Designing a minibinder against a SpoIIAA-like protein

The target is the SpoIIAA-like protein of Hymenobacter mucosus.

Target sequence: MPSSFHFESTCFSNAACTVVCSSAGYVRLNWTAAVASTFALQQVYEQTTLAMQRLGLNKILSNHAHRRPISAEMQQWLAEVWVPKAIHDANYGYCAIVESEEALTRLAVRAVGTVVGKQISFRYFNTVAEAEEWLTAQ

Starting binder sequence: DTASAIKIVKSLLRRIAARRRAKAARRARAARKDKDDDEDEDEDEDRARERRKMERILRIMLFQLEQGNMSGHIERALREIERLLQ

All structures here are models, so every effect on binding is a prediction rather than a measurement.

Trial 1. The starting binder takes two swaps, methionine 54 to valine and phenylalanine 63 to arginine. Met54 grazes target Met1, while Phe63, also on helix 2, rests against target Cys11, Ala51, Arg54 and Leu55. Computed binding goes down sharply, and no reliable pose emerges. A likely cause is the loss of a nonpolar ring and the arrival of a positive charge beside target Arg54.

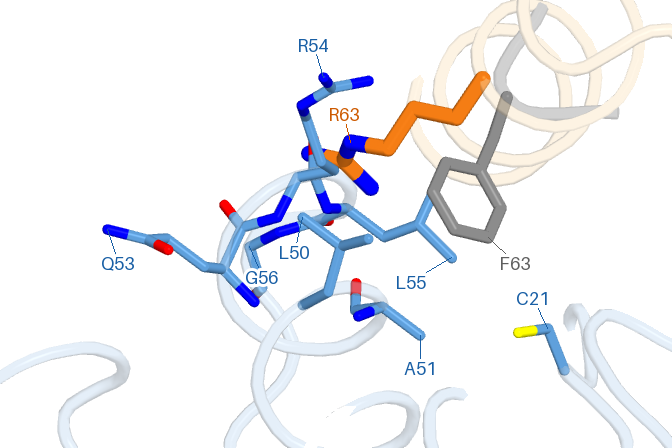
Phenylalanine 63 to arginine, overlaid on the earlier pose, with the old side chain gray, the new one orange and target residues including Ala51, Arg54 and Leu55 blue. Throughout, dashed lines are the polar contacts of just the one model drawn; the description keeps to bonds found in a majority of the models.

Trial 2. The swaps are lysine 53 to glutamate and isoleucine 57 to phenylalanine. Lys53 hydrogen-bonds to the backbone of target Ser3, and Ile57 sits against target Phe5, Phe7 and Ser23. The variant comes out behind in the prediction. Its placement is uncertain, but glutamate cannot donate lysine's hydrogen bond, and the added ring may crowd the target's phenylalanines.

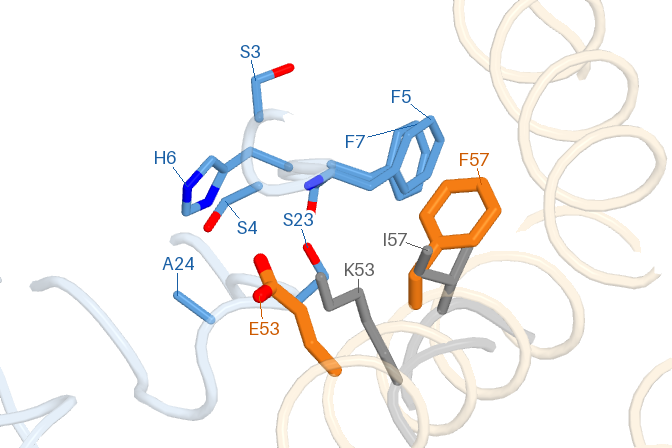
Isoleucine 57 to phenylalanine and lysine 53 to glutamate, with target Ser3, Phe5, Phe7 and Ser23.

Trial 3. This trial changes glutamate 50 to aspartate and methionine 61 to tryptophan. Glu50 just reaches target Met1, and Met61 lies against target Phe7. Predicted affinity decreases. The model gives no trustworthy contacts, though tryptophan may be too bulky for the space beside Phe7.

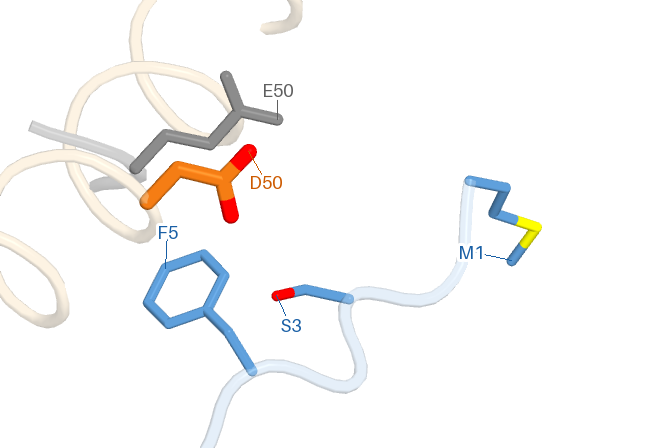
Glutamate 50 to aspartate, near target Met1, Ser3 and Phe5.

Trial 4. Glutamate 50 to glycine is paired with isoleucine 60 to arginine. Glu50 skims target Met1, whereas Ile60 nestles among target Phe7, Cys21, Ser22, Ser23 and Leu55. The result is a far poorer predicted binder, without a dependable pose. Burying arginine in that hollow is probably costly, and glycine may also loosen helix 2.

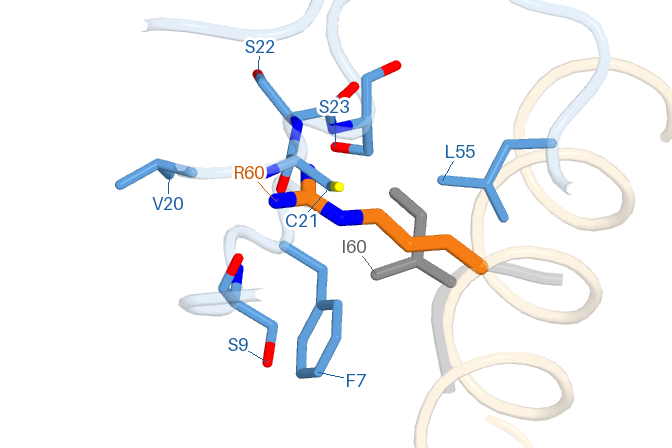
Isoleucine 60 to arginine, overlaid on the earlier pose, with target Phe7, Cys21 and Leu55.

Trial 5. The swaps are isoleucine 60 to glutamine, glutamate 80 to leucine and leucine 84 to glutamate. Ile60 fills the hollow by target Cys21; on helix 3, Glu80 meets target Phe5 and Leu84 meets target Met1 and Pro2. Computed binding goes down steeply, leaving the arrangement unresolved. A polar amide plausibly suits the hollow badly, although the helix 3 swaps may contribute.

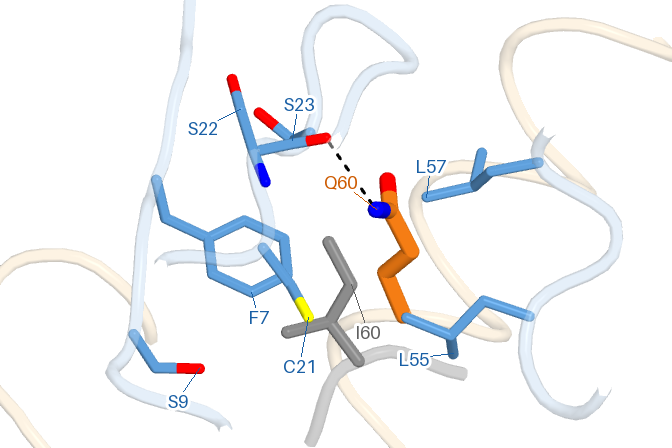
Isoleucine 60 to glutamine, among target Phe7, Cys21, Ser22 and Leu55.

Trial 6. Arginine 56 to threonine comes with isoleucine 57 to tyrosine. Arg56 lies along target Ser23 and Gly25, hydrogen-bonding to the Ser23 backbone, and Ile57 touches target Phe5, Phe7 and Ser23. Predicted affinity decreases, and the binder cannot be placed with confidence. Threonine is probably too short to keep the bond, while tyrosine may not fit.

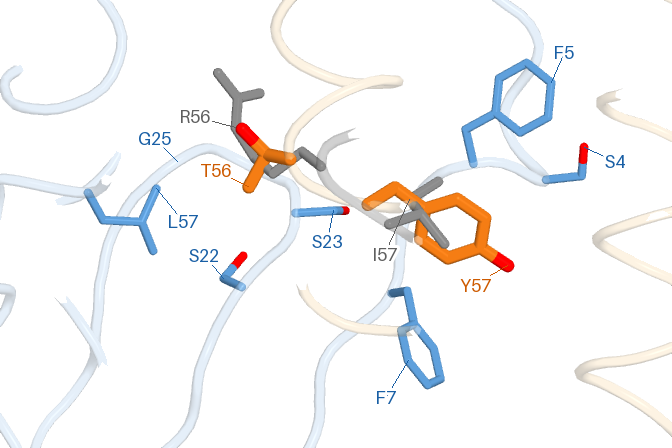
Isoleucine 57 to tyrosine and arginine 56 to threonine, with target Phe5, Phe7, Ser23 and Gly25.

Trial 7. This trial changes glutamate 50 to leucine and glutamine 67 to tyrosine. The old residues only brush target Met1 and Cys11, respectively. The variant is a poorer predicted binder, so the starting design is still the running best. There is no reliable pose, and such faint earlier contacts do not explain the loss.

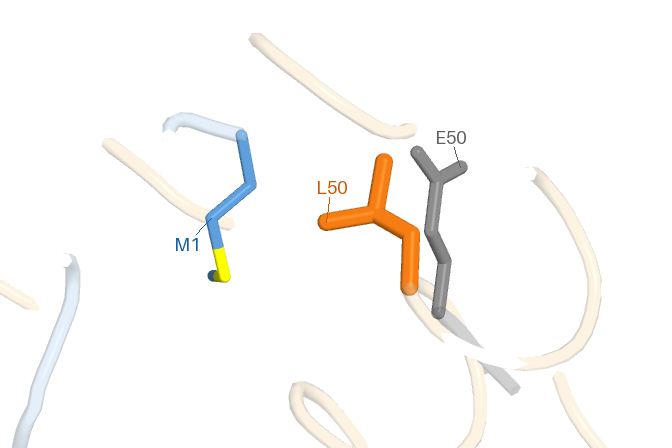
Glutamate 50 to leucine, beside target Met1.

Trial 8. The swaps are glutamate 50 to aspartate, arginine 59 to lysine and phenylalanine 63 to tyrosine. Glu50 grazes target Met1, Arg59 grazes target Leu55, and Phe63 covers target Cys11, Ala51, Arg54 and Leu55. Computed binding goes up, and all three swaps enter the running best. Asp50 now lies against Met1 and hydrogen-bonds to its backbone, Lys59 stays marginal, and Tyr63 keeps the ring's partners. The new bond may help, but Asp50 also appears in unsuccessful trial 3, and no swap can be credited alone.

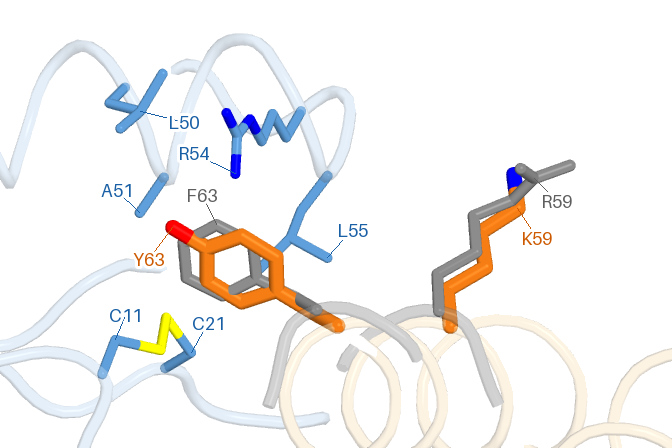
Phenylalanine 63 to tyrosine and arginine 59 to lysine, with target Cys11, Ala51, Arg54 and Leu55.

Trial 9. Methionine 61 to isoleucine is paired with leucine 84 to arginine. Met61 touches target Phe7, and Leu84 touches target Met1 and Pro2. The pair comes out ahead in the prediction and joins the running best. Ile61 stays on Phe7, while Arg84 hydrogen-bonds to target Ser4 and leans on target Phe5. Arginine's reach and polar tip may help offset the contacts lost between binder Lys53 and the Phe5 backbone, binder Met54 and Met1, and binder Ile74 and Phe7.

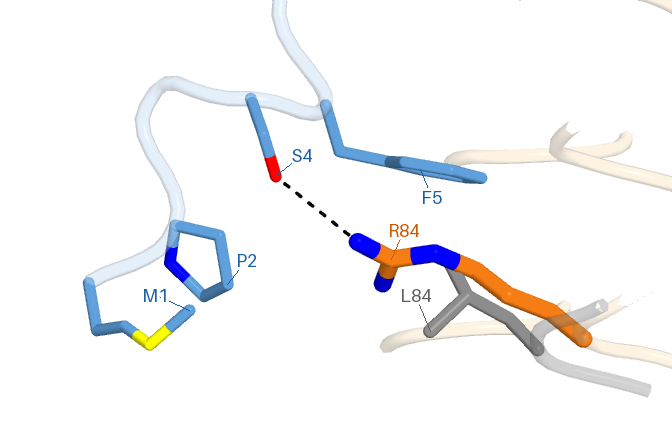
Leucine 84 to arginine, near target Met1, Pro2, Ser4 and Phe5.

Trial 10. This trial changes lysine 53 to arginine and alanine 77 to serine. In the running best, Lys53 rests on target Phe5 and Ala77 on target Phe7. Predicted affinity decreases. Arg53 only skims target Phe5 and Ser23, while Ser77 remains on Phe7. Binder Tyr63 loses target Ala51, and binder His73 loses its hydrogen bond to the backbone of target Glu8. Looser packing and a hydroxyl against a nonpolar ring could both matter.

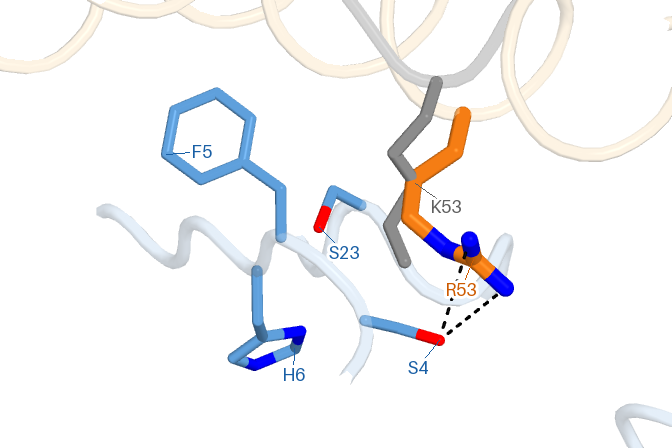
Lysine 53 to arginine, with target Ser4, Phe5 and Ser23.

Trial 11. The swaps are methionine 54 to arginine, isoleucine 61 to tyrosine and alanine 77 to methionine. Met54 contacts target Phe5, and the other two flank target Phe7. Computed binding goes down. Tyr61 still meets Phe7, but binder Arg54 and Met77 find no lasting partner. Binder Arg56 gains target Gly25, yet binder His73 loses its bond to target Glu8 and binder Arg84 leaves Phe5. The larger side chains may disturb the fit around Phe7.

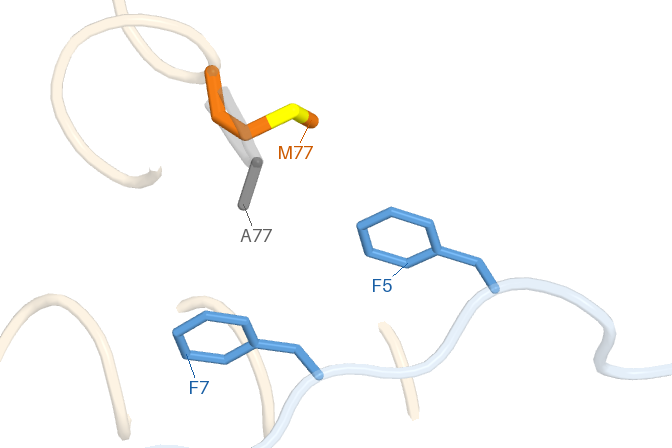
Alanine 77 to methionine, beside target Phe5 and Phe7.

Trial 12. Isoleucine 57 to methionine comes with tyrosine 63 to glutamine. Ile57 touches target Phe5, Phe7 and Ser23, and Tyr63 spans target Cys11, Ala51, Arg54 and Leu55. The variant comes out far behind in the prediction. Met57 keeps the same partners, but Gln63 retains only Arg54. Losing the ring's broad coverage seems the likelier cause, and gains elsewhere, including a hydrogen bond from binder Lys53 to the Phe5 backbone, do not compensate.

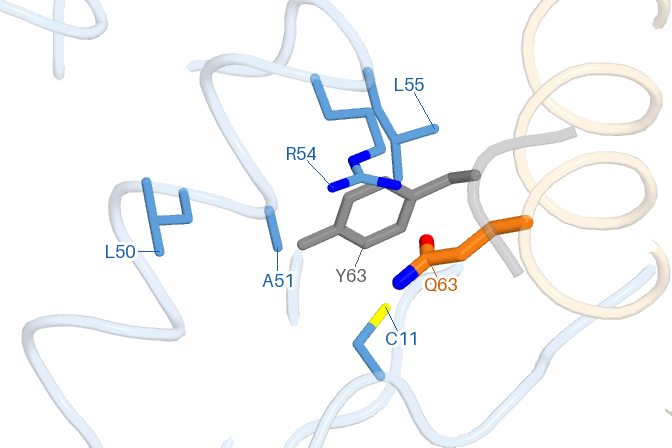
Tyrosine 63 to glutamine, with target Cys11, Ala51, Arg54 and Leu55.

Trial 13. This trial changes lysine 53 to glutamate and isoleucine 60 to valine. Lys53 lies on target Phe5, and Ile60 reaches target Phe7, Cys21, Ser22, Ser23 and Leu55. Predicted affinity decreases greatly. Glu53 hardly reaches target Ser4 and Phe5, and Val60 holds only Phe7, although helix 3 picks up contacts. Valine appears too short for the hollow, but the charge reversal may share the blame.

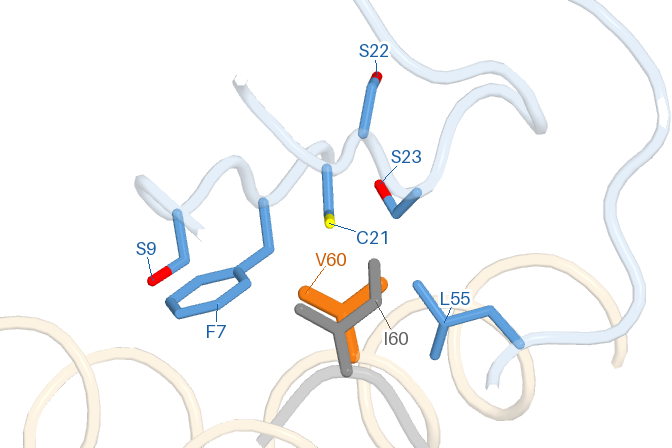
Isoleucine 60 to valine, among target Phe7, Cys21, Ser22, Ser23 and Leu55.

Trial 14. The swaps are isoleucine 57 to leucine and glutamine 67 to asparagine. Ile57 sits against target Phe5, Phe7 and Ser23, while Gln67 brushes target Cys11. This is a much poorer predicted binder, with no settled pose. Leucine's different branching may fit badly, but the contacts do not explain so large an effect.

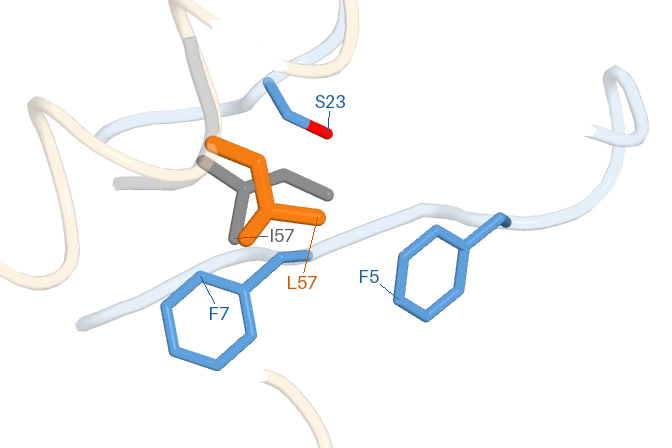
Isoleucine 57 to leucine, with target Phe5, Phe7 and Ser23.

Trial 15. This trial combines lysine 53 to arginine, tyrosine 63 to histidine and isoleucine 81 to leucine. Lys53 and Ile81 touch target Phe5, and Tyr63 covers target Cys11, Ala51, Arg54 and Leu55. Computed binding goes down. Leu81 keeps Phe5, and Arg53 makes only glancing contacts. His63 lies against Arg54 and hydrogen-bonds to it but gives up the other partners, suggesting that a polar bond does not replace the larger ring's packing.

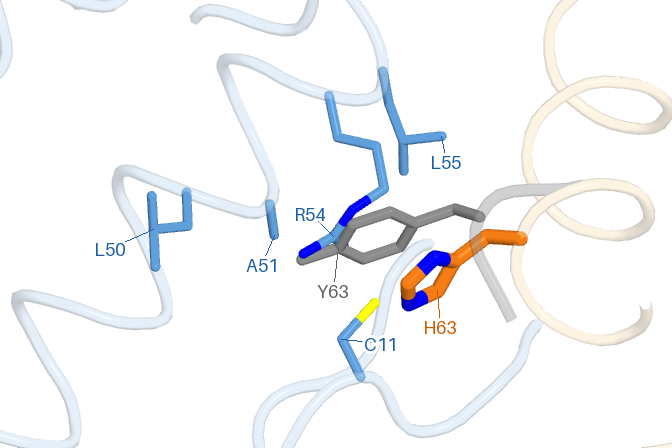
Tyrosine 63 to histidine, near target Cys11, Ala51, Arg54 and Leu55.

Trial 16. The swaps are lysine 53 to glutamate, isoleucine 57 to tryptophan and histidine 73 to tryptophan. Lys53 meets target Phe5, Ile57 meets target Phe5, Phe7 and Ser23, and His73 touches Phe7 while bonding to the backbone of target Glu8. Predicted affinity decreases sharply, and no credible complex results. Two tryptophans probably overcrowd the surroundings of Phe7.

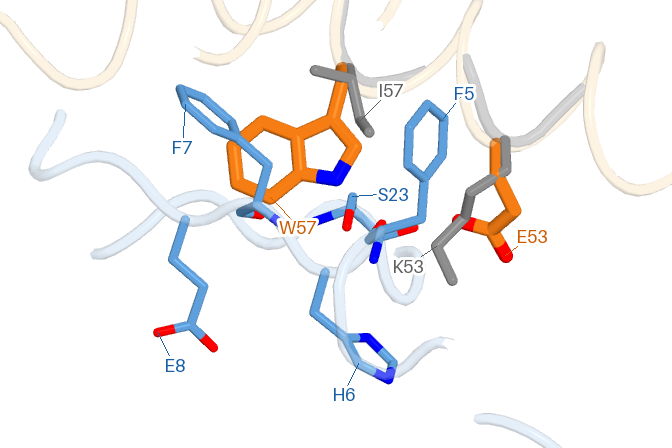
Isoleucine 57 to tryptophan and lysine 53 to glutamate, overlaid on the earlier pose, with target Phe5, Phe7 and Ser23.

Trial 17. Isoleucine 60 to tyrosine is paired with tyrosine 63 to glutamate. Ile60 occupies the hollow by target Phe7 and Cys21, and Tyr63 covers the patch around target Arg54 and Leu55. The pair comes out far behind in the prediction, with its position in doubt. Tyrosine may overfill the hollow, while glutamate, despite possible attraction to Arg54, offers little nonpolar surface.

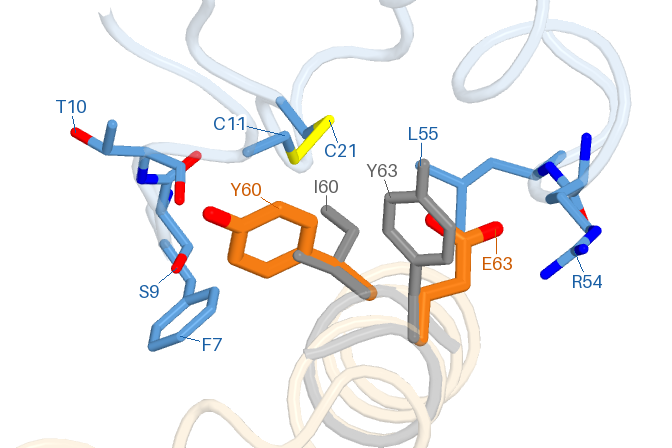
Isoleucine 60 to tyrosine and tyrosine 63 to glutamate, overlaid on the earlier pose, with target Phe7, Cys21, Arg54 and Leu55.

Trial 18. This trial changes lysine 53 to arginine and arginine 56 to glutamate. Lys53 rests on target Phe5, and Arg56 lightly touches target Ser23, Ala24 and Gly25. Computed binding goes down a long way, and the model offers no dependable pose. The backbone carbonyls of that target loop may disfavor a nearby negative charge.

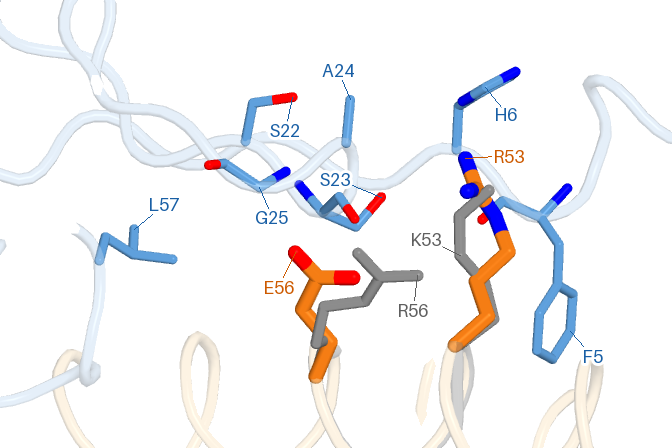
Lysine 53 to arginine and arginine 56 to glutamate, overlaid on the earlier pose, with target Phe5, Ser23, Ala24 and Gly25.

Trial 19. The swaps are lysine 53 to alanine and isoleucine 57 to alanine. Lys53 lies on target Phe5, and Ile57 touches target Phe5, Phe7 and Ser23. Predicted affinity increases greatly, making this the running best. Ala53 scarcely reaches the target, but Ala57 keeps both phenylalanines. Binder Asp50 gains a hydrogen bond to the Phe5 backbone, and binder Arg56 settles onto target Ala24 and Gly25. Binder Ile60 and Gln64 give up packing against target Ser23 and Ser9, respectively. Smaller side chains may let helix 2 seat more comfortably, though neither swap is tested alone.

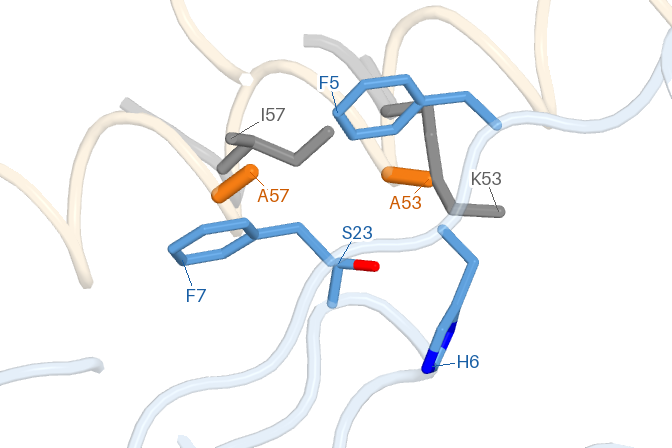
Isoleucine 57 to alanine and lysine 53 to alanine, with target Phe5, Phe7 and Ser23.

The overall best design comes from trial 19 and is a far better predicted binder than the start. It carries Asp50, Lys59 and Tyr63 from trial 8, Ile61 and Arg84 from trial 9, and Ala53 and Ala57 from trial 19.

Final binder sequence: DTASAIKIVKSLLRRIAARRRAKAARRARAARKDKDDDEDEDEDEDRARDRRAMERALKIILYQLEQGNMSGHIERALREIERRLQ

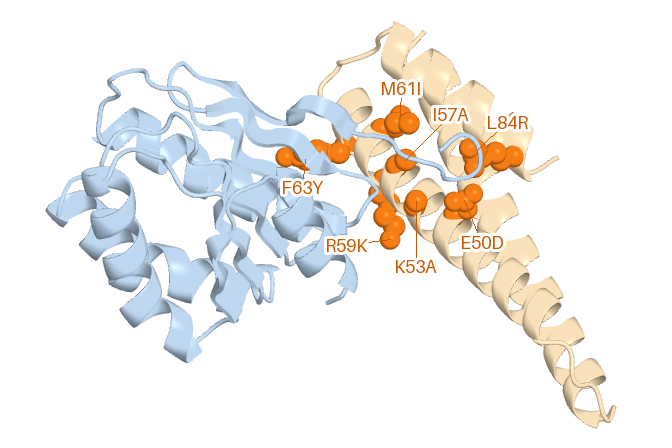
The whole final complex, with the target pale blue, the binder pale orange and the side chains that differ from the start as orange spheres.

The predictions favor a binder that fits closely around target Phe5 and Phe7 without crowding them. On helix 2, Met54, Ala57, Ile60 and Ile61 supply nonpolar surface, with alanine favored at positions 53 and 57 together. On helix 3, His73 and small Ala77 meet Phe7, while Glu80, Ile81 and Arg84 meet Phe5. Binder position 60 does best with isoleucine in the hollow by target Cys21, and position 63 with tyrosine or phenylalanine across target Cys11, Arg54 and Leu55.

Around this core, the best model places hydrogen bonds mainly on exposed backbone. Binder Asp50, Arg56, Gln64, His73 and Arg84 reach the target's main chain at Phe5, Ser23, Thr10, Glu8 and Ser3, respectively, and Gln64 also bonds to target Ser9.

The predictions disfavor polar, shorter or aromatic replacements at binder position 60, charged or smaller polar residues at 63, large side chains at 57 and aromatic ones at 61. They also discourage glutamate or arginine at 53, and replacing Arg56 or Ala77. Because every trial combines swaps, each of these preferences is an inference from the overall pattern.